Target, the dUTP diphosphatase from uncultured Dubosiella sp.: MTNSDIVREMLKMQKKLDVAIFEKAGMKAYPKPEQYFLAILDEVGELNHEMKPKWCWWKANSGKVDKEKQLEELVDVWHFVLSFANSAEINPNEIDIKFVFDDNLRDFIGVLKNATTIDYAMDLIVSLAGLTQYLDFDMSQVYDMYVKKNRINHERAEGDY

Starting design, a 94-residue minibinder: GKREIVERMIAIAQQMLEDAETDPELAKTRIQKFYVRQLLRGIQKAMRDLNEGNFERLVREMIEYVEEVLENGGFQEYYRERLEEILALLKQLV

The site mixes acidic and hydrophobic residues. A target loop presents F99 and F101 beside D102 and D103, while a target helix carries M122, D123 and V126, just after D119 and Y120.

Binder helix 2 makes most of the starting contacts. Its F34 lies against target M122, D123 and V126, and its R30, R37, R41, K45 and R48 pair with target carboxylates. Binder helix 3 rests on the target's loop phenylalanines through M62, E64, Y65 and E68.

All structures and binding effects here are computed, and none has been measured in a lab. Each candidate is a binder mutation made on the best design so far, the incumbent, and compared with it.

The first candidate, R37->Y, is predicted to be severely damaging. On binder helix 2, the arginine hydrogen-bonds to the backbone of target D119, leans on Y120 and forms a salt bridge with D123. The tyrosine cannot be placed reliably, so its contacts are unknown, but a neutral ring cannot supply that salt bridge. R37 stays.

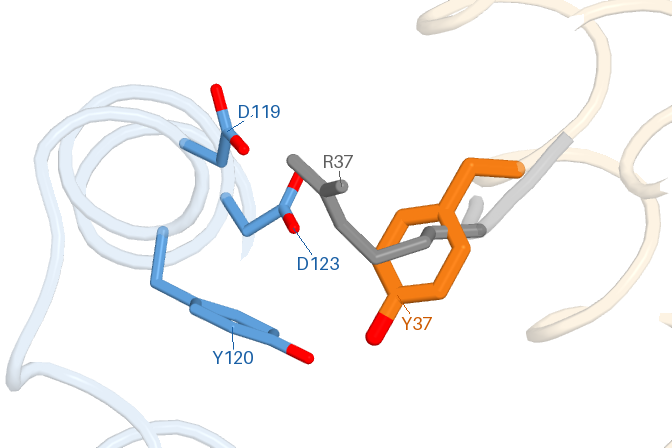
R37->Y with target D119, Y120 and D123, showing the old side chain in gray, the new one in orange and target residues in blue. Throughout, dashed lines are the polar contacts of just the one model drawn; only those that persist from model to model count as bonds in the text.

N72->I, on helix 3, leaves predicted affinity essentially unchanged. Neither asparagine nor isoleucine keeps a consistent contact with the target, so the added hydrophobic surface presumably has nothing to bury against. The mutation is not kept.

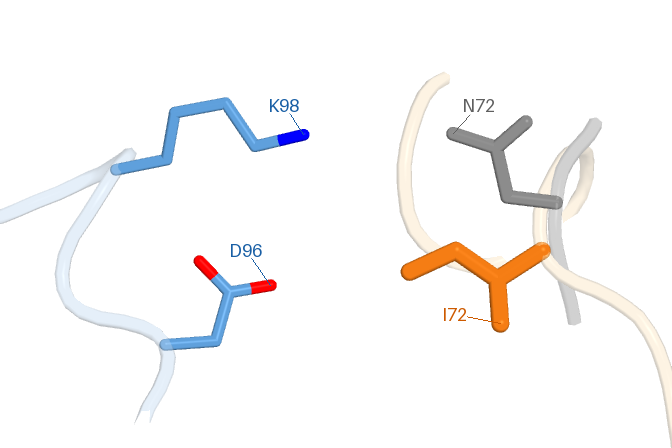
N72->I with target D96 and K98.

With F34->D on helix 2, predicted affinity decreases sharply. The ring's packing against target M122, D123 and V126 gives way to a negative charge near D123. Binder R30 and R37 also lose their hydrogen bonds to the target backbone, although binder Q38 gains contact with target F101. Lost packing and charge repulsion probably both contribute, and the starting design remains the incumbent.

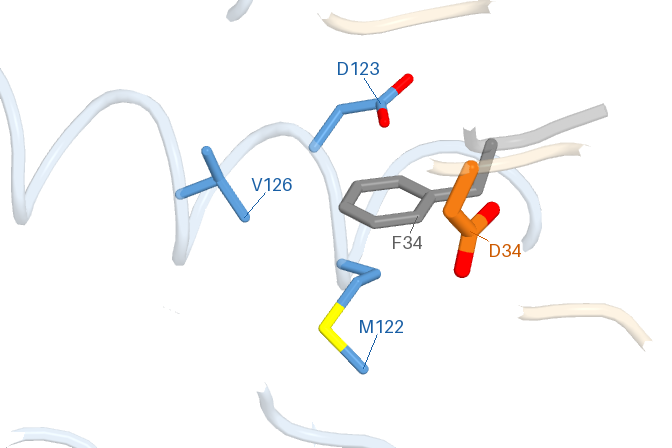
F34->D with target M122, D123 and V126.

R37->K is expected to give a much weaker binder and is dropped. Lysine preserves the salt bridge with target D123 but loses the D119 backbone bond and the Y120 contact. Binder R30 and F34 also lose contacts with target A88 and D123, respectively, while binder R57 gains a salt bridge to target D102. Charge alone seems insufficient here: arginine's flat guanidinium group can donate hydrogen bonds in several directions while also offering a packing surface.

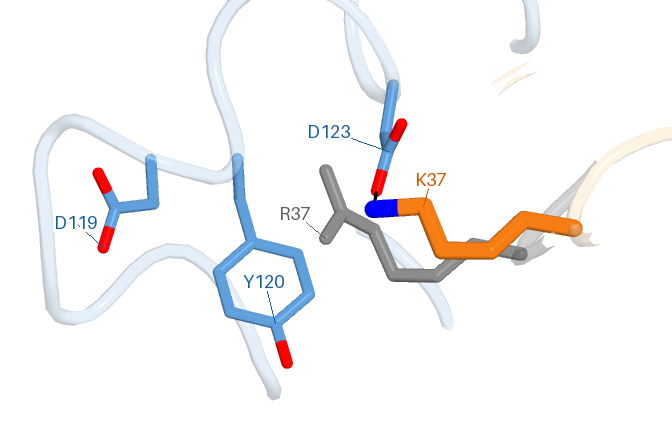
R37->K with target D119, Y120 and D123.

Q38->H, on helix 2, is predicted to be advantageous and becomes the incumbent. Glutamine only grazes target F101, D123 and V126, whereas histidine packs against F101 and hydrogen-bonds to the backbone of F99. Binder I31 also comes into contact with target E94. The likely benefit is that an underused position now engages the target loop.

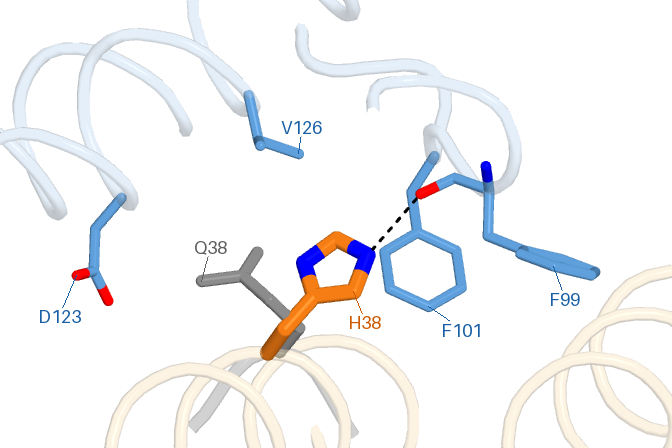
Q38->H with target F99, F101, D123 and V126.

E61->A, on helix 3, ranks level with the incumbent. Glutamate only brushes target F99 and F101, and alanine still brushes F99, so there appears to be little to lose by trimming it. The incumbent keeps E61.

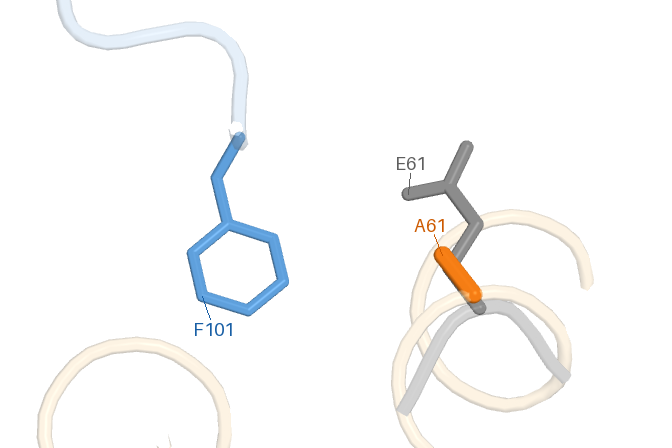
E61->A with target F101.

H38->L is predicted to be tolerated, without a gain. Leucine gives up the backbone bond to target F99 but packs against both F101 and V126. Meanwhile, binder R30 trades its contact with target D119 for a backbone bond to E89 and a salt bridge with E94. Histidine and leucine share the F101 contact, which suggests that packing matters more here than the particular hydrogen bond. H38 is retained.

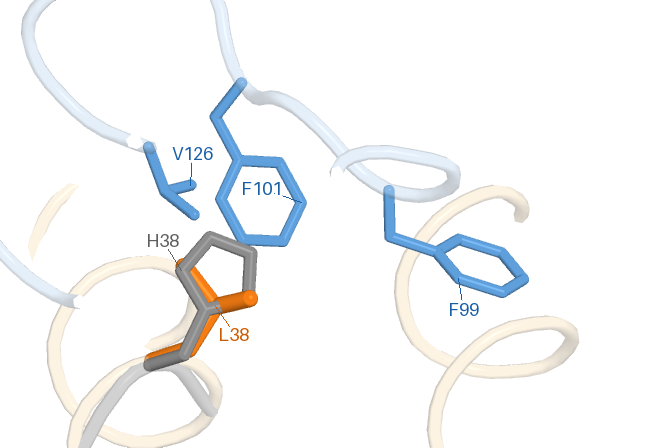
H38->L with target F99, F101 and V126.

R41->L, on helix 2, is predicted to be harmless but no improvement. A salt bridge to target D103 disappears, and packing against V111 dwindles to a light touch. Binder I31 and E64 also lose contact with target E94 and F99, respectively. The contacts do not explain why these losses cost so little, and the mutation is not carried forward.

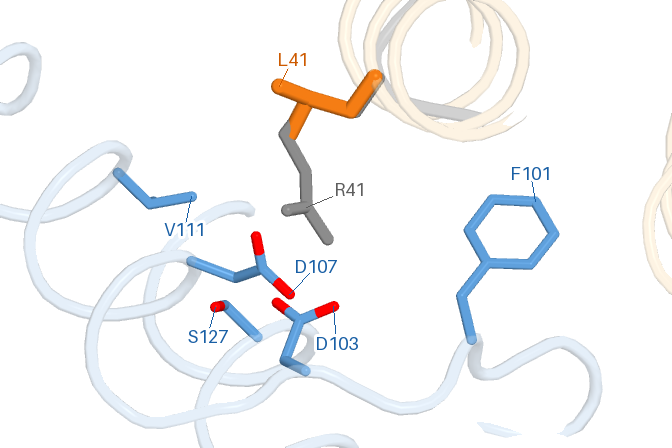
R41->L with target F101, D103, D107, V111 and S127.

G42->R, on helix 2, ranks lower than the incumbent. Glycine hardly reaches target F101, while arginine lies against it and forms a salt bridge with D103. Binder E61 also gains contact with that ring, but binder K45 loses it, and binder R30 and I31 come away from target D119 and E94. One reading is that the bulky newcomer disturbs an arrangement worth more than its own contacts. G42 stays.

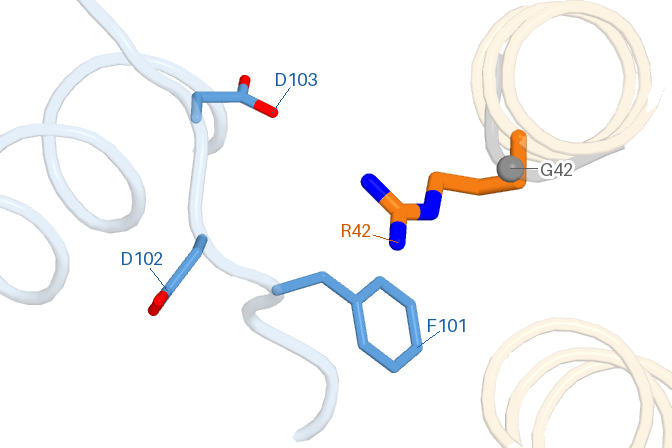
G42->R with target F101, D102 and D103.

For R30->M, on helix 2, predicted affinity holds about steady. Methionine keeps the packing against target D119 and loses the hydrogen bond to the backbone of A88. That bond therefore looks dispensable, although with no gain the incumbent keeps its arginine.

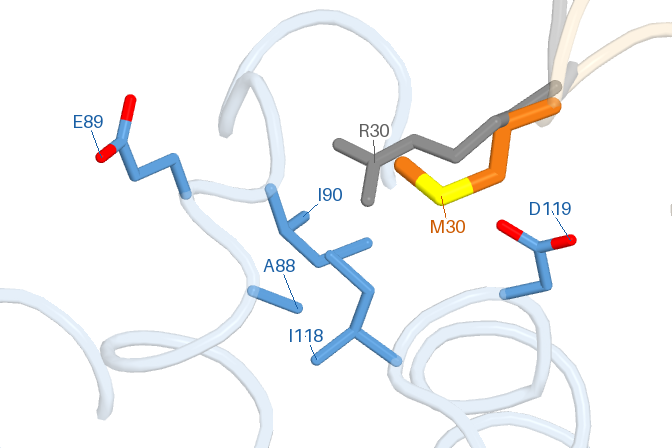
R30->M with target A88, E89, I90, I118 and D119.

R37->V is predicted to be very harmful and is discarded. The short, branched valine only skims target D123, replacing none of arginine's three interactions. Binder R30 loses its contacts with target A88 and D119, and binder F34 slips off target D123. New contacts from binder R41 to target S127 and binder Y65 to target F101 apparently cannot compensate. Together with tyrosine and lysine, this points to a need for arginine's combination of reach, charge and hydrogen bonding.

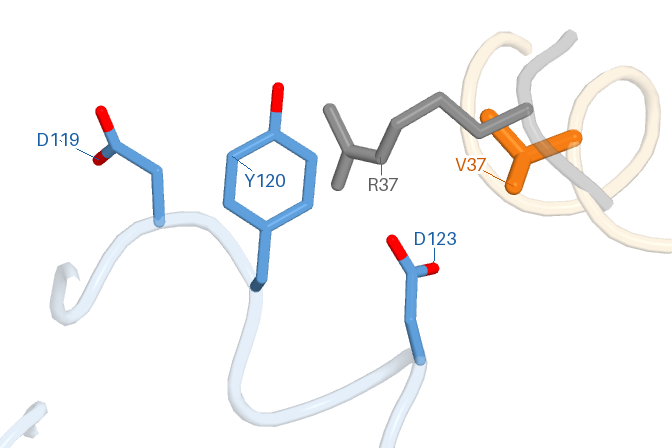
R37->V with target D119, Y120 and D123.

F34->E is expected to make a weaker binder, so the incumbent stands. Glutamate retains contact with target M122, but loses the packing on D123 and V126 and brings a like charge close to D123. Binder R30 lets go of target A88 and D119, and binder R37 loses its backbone bond, while binder Y35 and H38 pick up target D96 and V100, respectively. The extra methylene may salvage some packing that aspartate cannot, but an acid still seems poorly suited here.

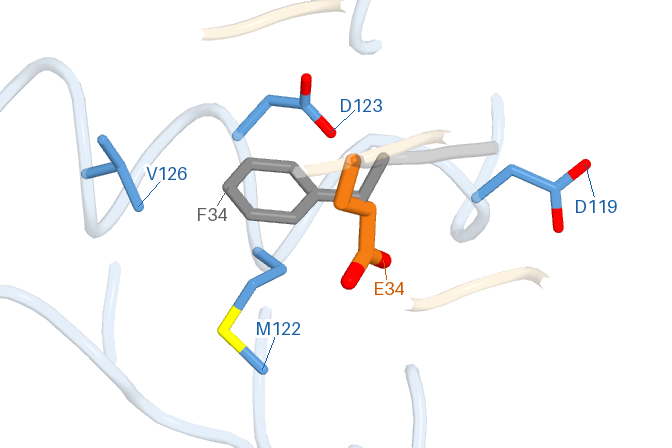
F34->E with target D119, M122, D123 and V126.

F34->R ranks far lower than the incumbent and is set aside. Arginine touches target M122 and hydrogen-bonds to the backbone of E94, but it loses the packing on D123 and V126 and forms no salt bridge with D123. Binder R30 again loses its contacts, while binder Y35, H38 and E61 gain some. Since both signs of charge fare badly, the common problem is probably the loss of the ring's hydrophobic fit.

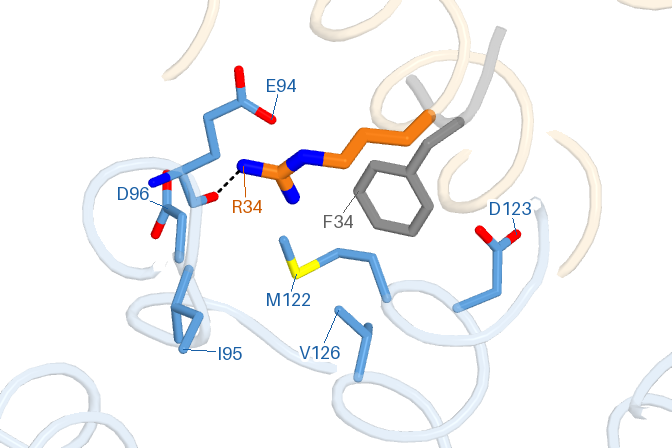
F34->R with target E94, I95, D96, M122, D123 and V126.

Y65->I, on helix 3, is predicted to be neutral. Tyrosine rests on target F99, and isoleucine reaches both F99 and F101, while binder I31 loses contact with target E94. An aliphatic side chain seems to serve as well as an aromatic one here. The incumbent keeps Y65.

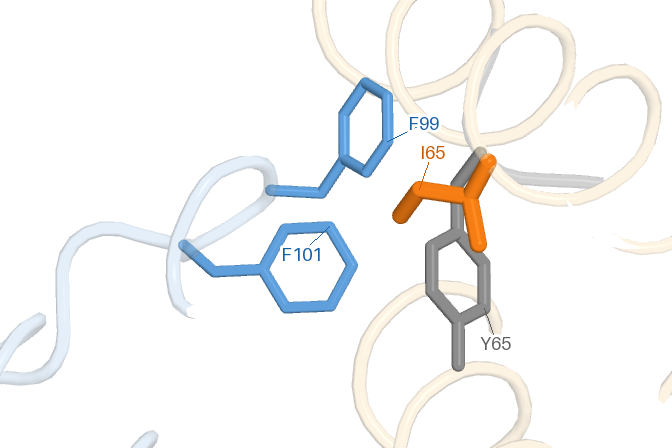
Y65->I with target F99 and F101.

With I31->L on helix 2, predicted affinity increases, and this candidate becomes the incumbent. Both isomers pack against target E94, so the contacts do not account for the gain. Leucine generally suits a helix better than the beta-branched isoleucine, which is a possible but untested explanation.

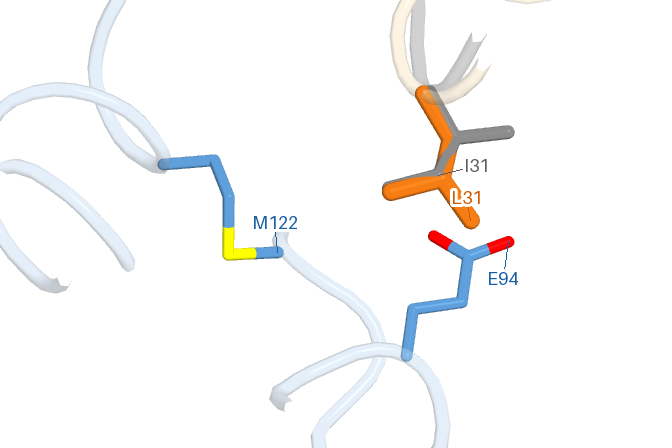
I31->L with target E94 and M122.

The best design overall is I31->L/Q38->H, which ranks far higher than the starting design and has a confidently predicted interface.

Its sequence: GKREIVERMIAIAQQMLEDAETDPELAKTRLQKFYVRHLLRGIQKAMRDLNEGNFERLVREMIEYVEEVLENGGFQEYYRERLEEILALLKQLV

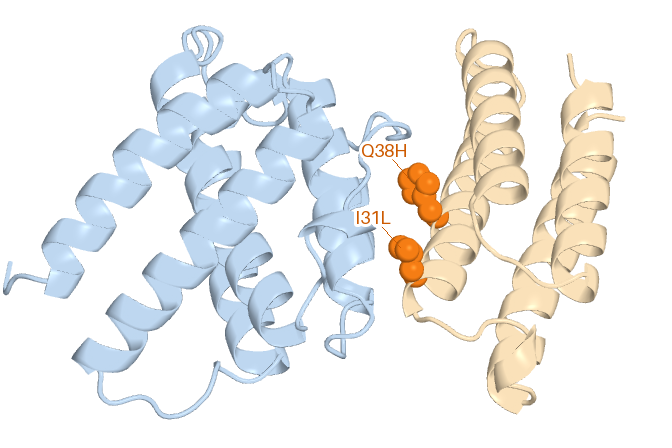
The whole final complex, with the target in pale blue, the binder in pale orange and the I31->L/Q38->H side chains as orange spheres.

The predictions favor a binder built around F34 and R37 on helix 2. Position 34 appears to need a hydrophobic side chain covering target M122, D123 and V126, although only charged alternatives to phenylalanine have been tried. Position 37 favors arginine specifically, engaging target D119, Y120 and D123 at once. At binder position 38, the preference is for a side chain that packs against target F101, with histidine and leucine about equal. At 31, leucine is favored over isoleucine.

Around that core, binder L58, M62, E64, Y65 and E68 cover target F99 and F101, while binder K45 pairs with target D103 and D107, and binder R48 with target D107. Of these supporting positions only 65 has been varied, and it accepts isoleucine. Binder positions 30, 41, 61 and 72 each tolerate the one replacement tried. The things to avoid, on these predictions, are a charge of either sign at 34, replacing the arginine at 37 even with lysine, and a bulky arginine in place of the glycine at 42.